The target was a DUF2147 domain-containing protein from Brumimicrobium.

Target sequence: MNNALLILMLSFFSFVSHTQTVEGIWQTFSESGELQSDVKLYVKNGKLYGKMLKFYNSKANQNDKKCLKCKGERKNQPLVGLTFMNGLSKSGDEWEGDEVLLDPENGKEYDGKIWLINENKLAMRGYLGWLYETQYWKRKQ

Starting nanobody, numbered sequentially along its chain: DVQLQASGGGSVQAGGSLRLSCVASQNTSIFGRVGWYRQVPGSQRERVALIDGDKTYYAGSVEGRFTISRDNAKNSIYLQMNNLKPEDSAVYYCRALSREAYWGQGTQVTVSS

Predicted complex (target, then binder):
């Protein structure tokens, strides 16, 4: 009877709860699964913002383009670095707002909603008239 | 286009109740993001209540006192306002989601102390 080998590995699995956040760099994809862009999401003064960082593949020509149809301070600004997500408010586990999503191709702003599916997957919903479309973004590692 | 008609405003003593109605020209049940907003002259318009699908959202200043609801058969959204306070005095607007955000005509609510 050998009790001398009882190594008490009462490991204190401190469950380190990682705070899930929408902030970071996210990758966007086409309907066919082609990588299209990197975007940066960040919170400032309790509001969520997003900037376009880089475009890939069939969207790569956008790296050299400007927002010709934007209004105000964003008119004629490069797409790279452009704020396209502009001041969403937190509501429970979601971020949403009226006219907070810019489409640089037509310069219009739409209602939007964002929530985490999990720590590496994000849902972004844009509202077009009576319809909506939801995209799923992947956290860039 | 969505056309909106807001009604039901009026004058009421503090602690009283009012029910606002908004009739839309199109069925608002489709993808339903509809809300009530208010504005005091010289201030920005404030969202008071929102229905987005099956979820409802309220401004902190009105939570527990106001209830937004929808009757799809009547193409209507409502705001039940209870325990009204003088700071609730404003012009109230309804908004249904559209590509071009259209605001309904406002209805005045005045709460006297």
């Amino acid at each position: 009877m050998n009790n001398a080998l009882l190594i008490l590995m009462l490991s204190f699995f401190s469950f380190v709860s990682h705070t899930q956040t929408v902030e970071g760099i996210w990758q966007t994809f086409s309907e066919s699964g082609e990588l299209q862009s990197d975007v940066k999401l960040y919170v400032k003064n309790g509001k969520l913002y997003g900037k376009m960082l880089k475009f890939y593949n069939s969207k790569a020509n956008q790296n050299d383009k400007k927002c010709l149809k934007c209004k105000g301070e964003r008119k004629n600004q490069p797409l790279v670095g452009l704020t396209f997500m502009n001041g969403l408010s937190k509501s429970g586990d979601e971020w949403e707002g009226d006219e907070v999503l810019l489409d640089p191709e037509n310069g219009k702003e739409y209602d939007g909603k964002i929530w985490l599916i999990n720590e590496n997957k994000l849902a972004m919903r844009g509202y077009l008239g009576w319809l909506y479309e939801t995209q799923y973004w992947k956290r860039k590692q | 286009d969505v056309q909106l008609q807001a009604s039901g405003g009026g004058s009421v003593q503090a602690g009283g109740s009012l029910r606002l109605s908004c009739v839309a020209s199109q069925n608002t049940s489709i993808f339903g993001r509809v809300g009530w907003y208010r504005q005091v002259p010289g201030s920005q318009r404030e969202r008071v209540a929102l229905i987005d699908g099956d979820k409802t959202y309220y401004a902190g200043s009105v939570e527990g006192r106001f209830t937004i609801s929808r009757d799809n058969a009547k193409n209507s959204i409502y705001l039940q306002m209870n325990n009204l306070k003088p700071e609730d005095s404003a012009v109230y607007y309804c908004r249904a989601l559209s590509r071009e955000a259209y605001w309904g005509q406002g209805t005045q609510v005045t709460v006297s102390s």

All structures and binding outcomes described here were computed, and none was measured.

## Mutant 1: F31→Y/R99→L

In the starting nanobody, the first parent, F31 in CDR1 grazed target W130 and R99 in CDR3 rested against target L128. The double mutant underperformed in silico and was dropped. It could not be placed reliably on the target, so no contacts explained the loss.

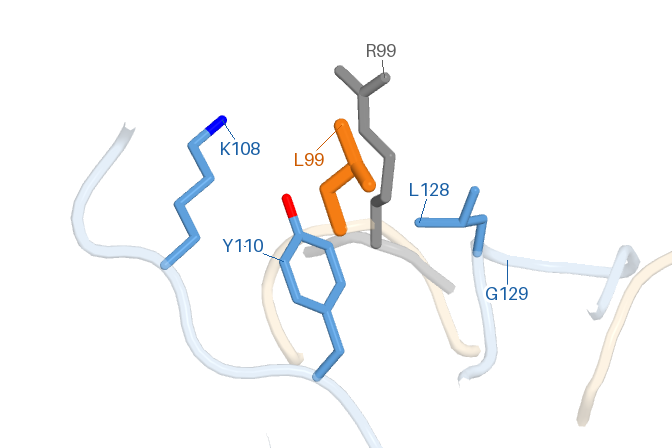
R99→L beside target K108, Y110, L128 and G129, with the old side chain in gray, the new one in orange and target residues in blue. Throughout, dashed lines are the polar contacts of just the one model drawn; some don't hold up in repeat predictions, and the text doesn't count them.

## Mutant 2: T28→K/R33→K

In CDR1, T28 only brushed target W130, whereas R33 formed salt bridges with target E96, D98 and D111 and lay against Y127. Predicted binding was reduced, and the parent stayed. No dependable complex emerged. Lysine probably could not span several carboxylates as arginine's broad guanidinium group had, although T28→K may also have contributed.

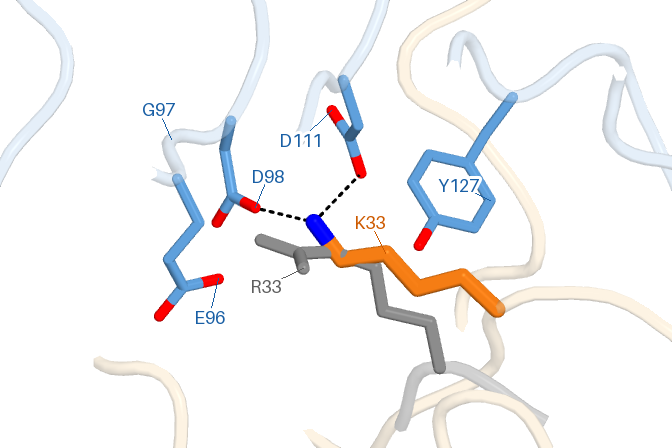
R33→K with target E96, G97, D98, D111 and Y127.

## Mutant 3: L50→F/S98→V

L50 in CDR2 had marginal contact with target E96, as did S98 in CDR3 with target G129. This pair underperformed the parent in silico and was discarded. Its binding geometry was uncertain, leaving the cause open.

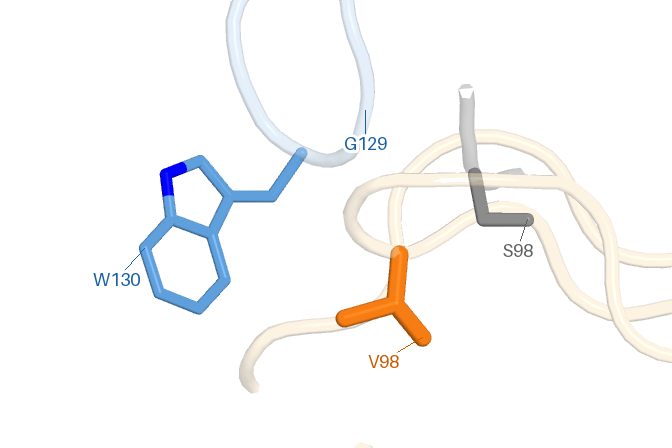
S98→V near target G129 and W130.

## Mutant 4: Y57→K

Y57 in CDR2 sat against target S91 and hydrogen-bonded to target E94. With lysine there, predicted binding was improved, and the mutant became the parent.

K57 still lay against S91, added a hydrogen bond to it and formed a salt bridge with E94. A positive charge likely suited this acidic stretch of strand better than a neutral ring. The gain came even though binder D52 now sat near the like-charged E94 and binder L97 lost contact with target D111.

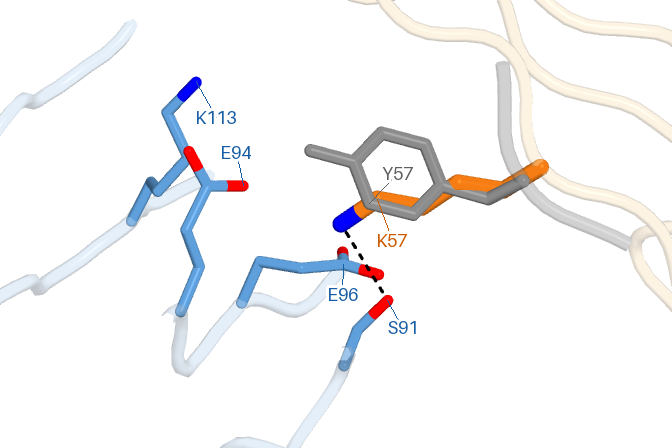
Y57→K with target S91, E94, E96 and K113.

## Mutant 5: E100→D

E100 in CDR3 made only glancing contact with target K108. Shortening it left predicted binding essentially unchanged, so the parent was retained. D100 skimmed target E99 and K108, suggesting a peripheral position. Binder S98 picked up contacts with target D111 and Y127 to no evident benefit.

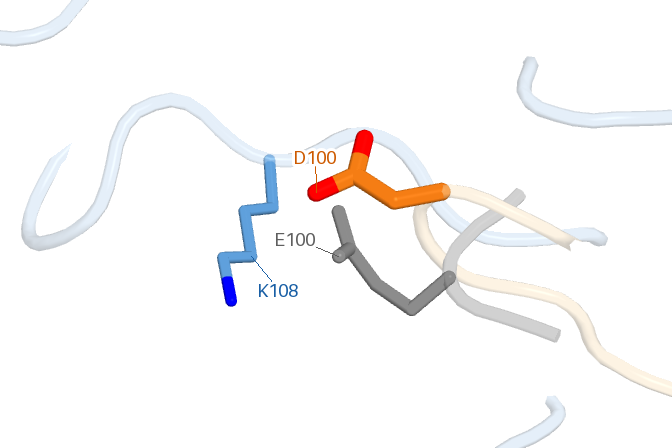
E100→D near target K108.

## Mutant 6: S29→F/K55→R/S98→F/R99→K

S29 in CDR1 had no persistent target contact, and K55 in CDR2 formed a salt bridge with target E94. In CDR3, S98 grazed target D111, and R99 grazed target E99 and E109. The mutant outperformed the parent in silico, and all four replacements were carried forward.

R55 bridged to both target D93 and E94. F98 lay against target W130, with a hydrogen bond joining their backbones. F29 found no steady partner, and K99 scarcely reached target G129. Elsewhere, binder K57 added contacts with target E96 and the S91 backbone, and binder L97 regained target D111. Wider charge pairing and aromatic packing were both plausible causes, but this mutant could not separate them.

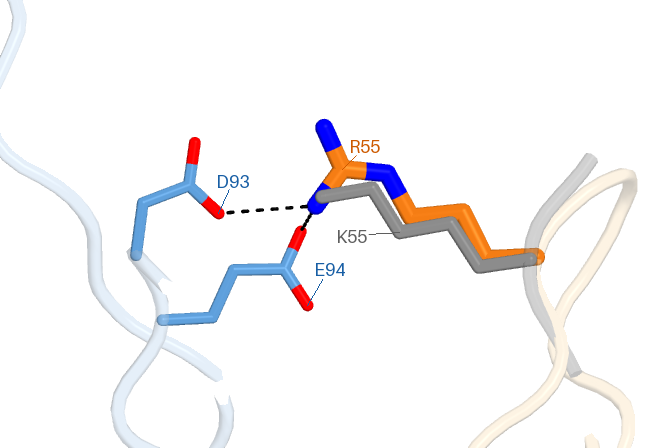
K55→R with target D93 and E94.

## Mutant 7: D52→Y/K57→R

In CDR2, D52 formed a salt bridge with target K113 and a hydrogen bond to target Y127, while K57 engaged target S91, E94 and E96. Predicted binding was sharply reduced, and neither replacement was kept. There was no trustworthy bound structure. Arginine preserved the charge at 57, so exchanging a small acid for a bulky ring at 52 seemed the likelier cause.

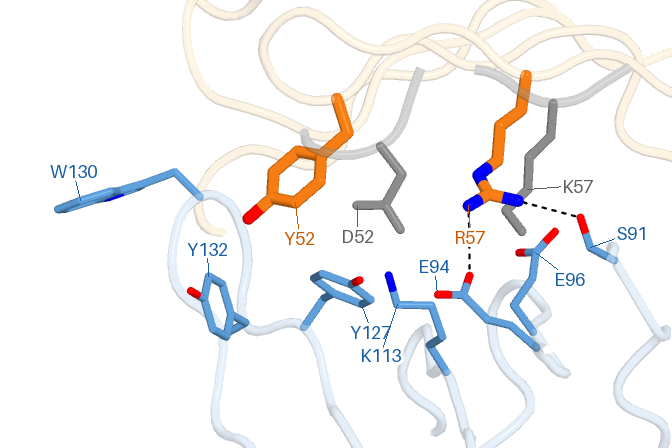
D52→Y/K57→R among target residues including S91, E94, E96, K113 and Y127.

## Mutant 8: G32→L

G32 in CDR1, having no side chain, hardly reached target W130. The leucine mutant outperformed in silico and took over as parent.

L32 nestled against target Y127, W130 and L131. Binder K99 also gained contact with W130, while binder K57 lost its packing with target E96, and binder L97 with target G129. As the sole replacement, leucine accounted for the gain, probably by covering a hydrophobic patch that glycine had left open.

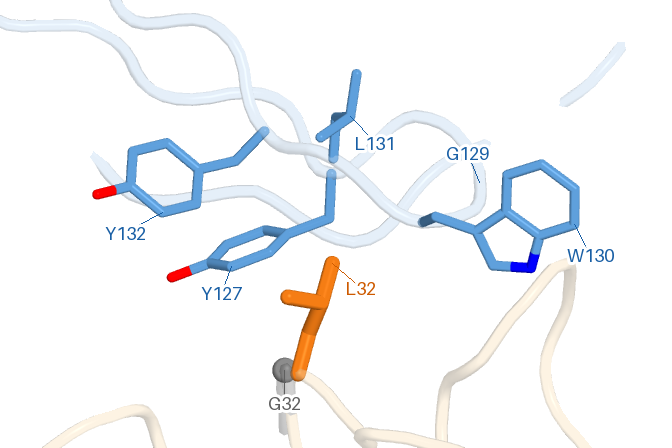
G32→L with target Y127, G129, W130, L131 and Y132.

## Mutant 9: T28→V/A101→I

T28 in CDR1 had no stable target contact in this parent, and A101 in CDR3 lightly touched target E99. Predicted binding stayed about level, and the pair was not adopted. V28 remained unengaged and I101 leaned on E99. The contact of binder K57 with target E96 and the backbone hydrogen bond from binder F98 to target W130 reappeared, but these additions brought no net gain.

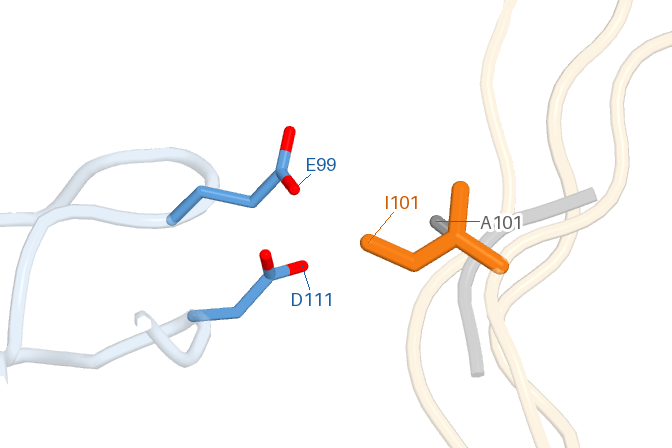
A101→I near target E99 and D111.

## Mutant 10: D52→K

Binder D52 still paired with target K113 and hydrogen-bonded to target Y127. With its charge reversed, the mutant underperformed by a wide margin in silico and was rejected. Its position on the target was unresolved. Lysine would have turned the attraction to K113 into repulsion, suggesting that this spot needed an acid despite the negative surface nearby.

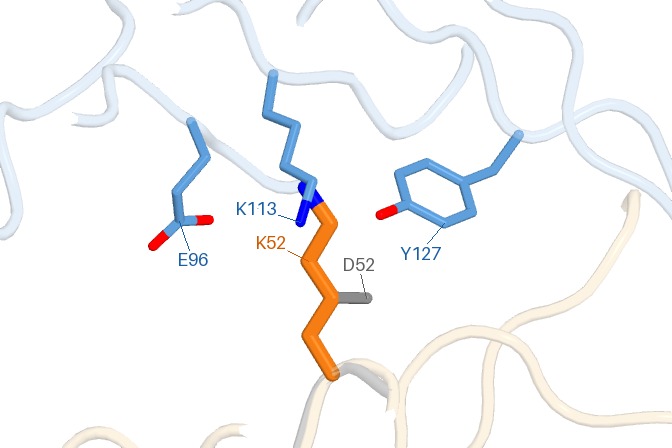
D52→K, superimposed on the parent's pose, with target E96, K113 and Y127.

## Mutant 11: I30→R/A101→I

I30 in CDR1 lacked any lasting target contact, and A101 in CDR3 just reached target E99. Together the replacements improved predicted binding, and both entered the parent.

R30 lay against target W130, and I101 against E99. The same secondary contacts of binder K57 and F98 returned as in mutant 9. Because A101→I had brought no gain there alongside T28→V, R30 was the likelier contributor, though it was not tested alone. Arginine's flat, charged end often sits well on a tryptophan ring.

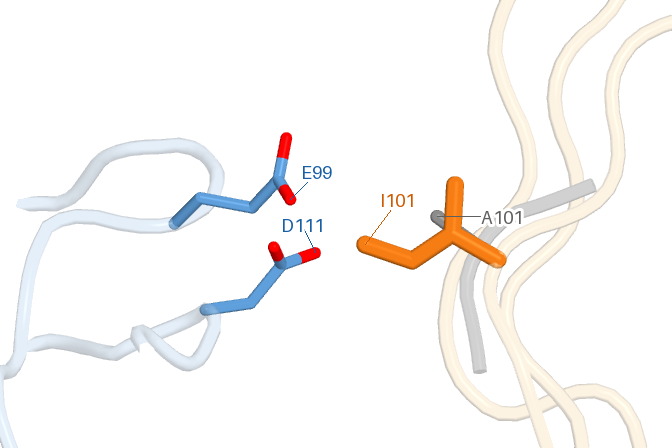
A101→I in mutant 11, with target E99 and D111.

## Mutant 12: D52→S/R95→H

Binder D52 engaged target K113 and Y127 while lying near the like-charged E94. R95 in CDR3 formed salt bridges with target D98 and D111. A large reduction in predicted binding followed, and the parent stood. No reliable complex was obtained. Serine and a mostly neutral histidine presumably gave up the salt bridges at both sites, with each one's share of the loss unknown.

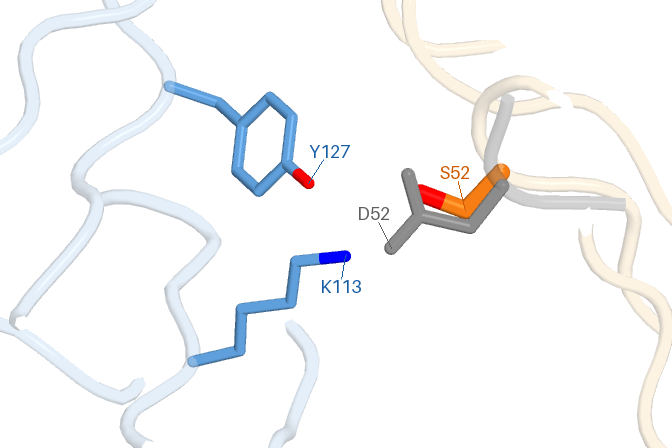
D52→S, overlaid on the parent's pose, with target K113 and Y127.

## Mutant 13: L32→G/F98→S

These replacements restored two starting residues. Binder L32 had covered target Y127, W130 and L131, and binder F98 had met W130 through packing and a backbone hydrogen bond. In silico, the mutant greatly underperformed and was set aside.

G32 held no steady contact. S98 kept both interactions with W130 and added another hydrogen bond. The loss of hydrophobic bulk around W130 was the likely cause, and the extra polar contact apparently did not make up for it.

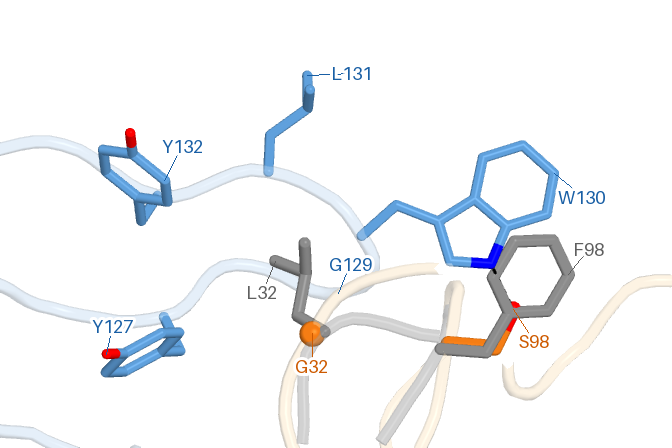
L32→G/F98→S with target Y127, G129, W130, L131 and Y132.

## Mutant 14: R30→K/L50→N

Binder R30 rested on target W130, and binder L50 skirted target E96. Predicted binding was much reduced, so both original residues stayed.

K30 lost steady contact with W130, while N50 remained marginal. CDR2 contacts also shifted: K57 gave up its hydrogen bonds to target S91 and traded its salt bridge with E94 for one with E96, and R55 bonded to the S91 backbone. Either disturbance could have driven the loss.

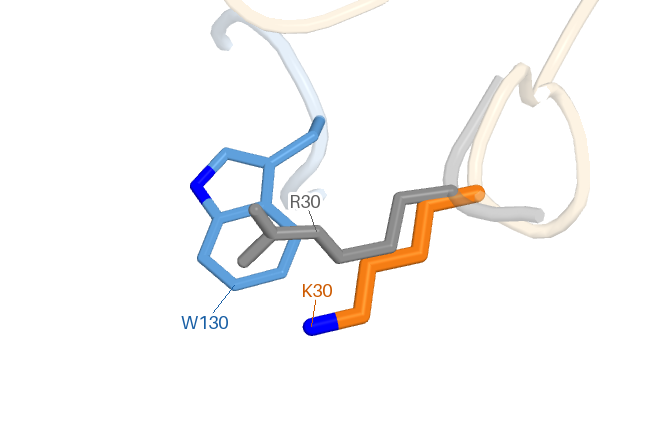
R30→K near target W130.

## Mutant 15: F98→R

Binder F98 sat against target W130, their backbones hydrogen-bonded. The arginine mutant underperformed heavily in silico and was not kept. R98 still touched W130 but lacked the backbone bond. A flexible, charged side chain may have seated this part of CDR3 less well than the phenyl ring.

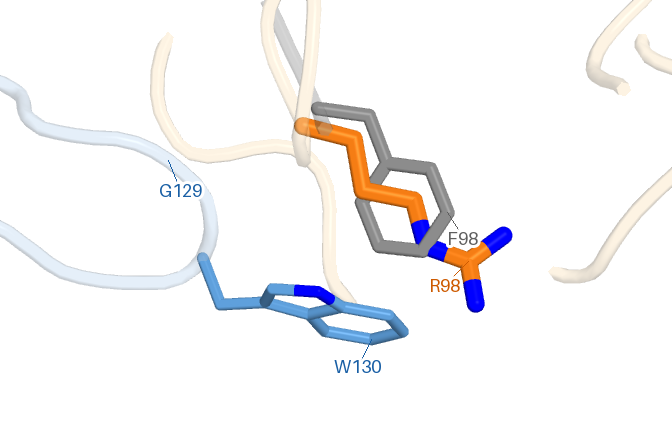
F98→R with target G129 and W130.

## Mutant 16: I101→L

Binder I101 leaned against target E99. Its isomer leucine reduced predicted binding, and isoleucine was retained. L101 touched E99 too, so the contacts did not explain the difference.

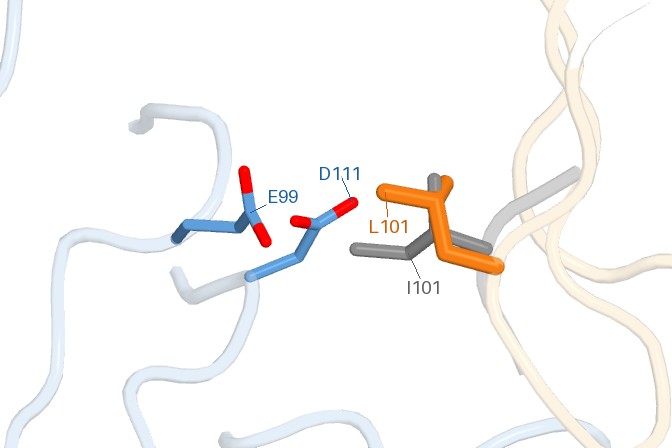
I101→L near target E99 and D111.

## Mutant 17: F98→I

Binder F98, with its packing and backbone hydrogen bond to target W130, was exchanged for an aliphatic residue. Predicted binding was strongly reduced, and the parent remained.

I98 kept the backbone bond but lost the packing, while binder R30 gained a hydrogen bond to the W130 backbone. Taken with the arginine and serine mutants, this suggested that the aromatic ring offered a fit that neither hydrophobicity nor hydrogen bonding alone supplied.

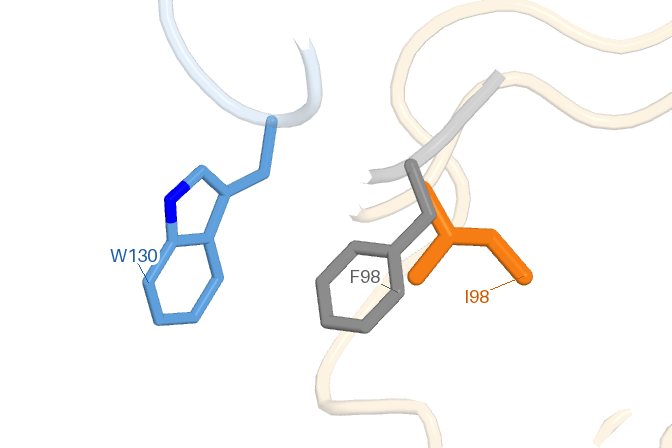
F98→I beside target W130.

## Final design and target preferences

Mutant 11 was the best design and far outperformed the starting nanobody in silico, with a moderately confident predicted interface. It carried S29→F/I30→R/G32→L/K55→R/Y57→K/S98→F/R99→K/A101→I.

Final sequence: DVQLQASGGGSVQAGGSLRLSCVASQNTFRFLRVGWYRQVPGSQRERVALIDGDRTKYAGSVEGRFTISRDNAKNSIYLQMNNLKPEDSAVYYCRALFKEIYWGQGTQVTVSS

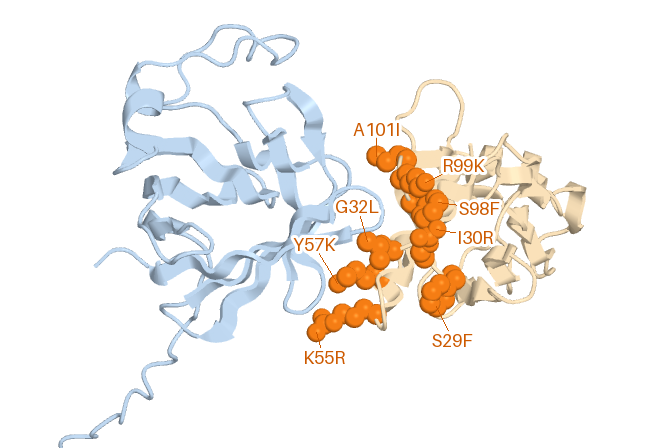
The final complex, with the target in pale blue, the binder in pale orange and side chains that differ from the start as orange spheres.

The predictions favored positive side chains facing the target's acidic surface. Binder R33, R47 and R95 between them paired with target E96, D98 and D111, and binder Y37 hydrogen-bonded to D98. Binder R55 and K57 extended this network to target S91, D93 and E94, with lysine at 57 supported by a single replacement. The exception was binder position 52, where the predictions favored aspartate facing target K113 and Y127.

Around target W130, they favored substantial packing from the binder: a hydrophobic leucine at 32, an aromatic phenylalanine at 98 and probably arginine at 30, with L97 and K99 adding contacts nearby. Isoleucine was preferred over leucine at binder 101, while F29 had no evident role.

The binder changes to avoid, by these predictions, were reversing the charge at 52, removing the ring at 98 and returning 32 to glycine. Neutral residues at 52 or 95 and lysine at 30 or 33 also looked unfavorable, though each was tested only alongside another replacement.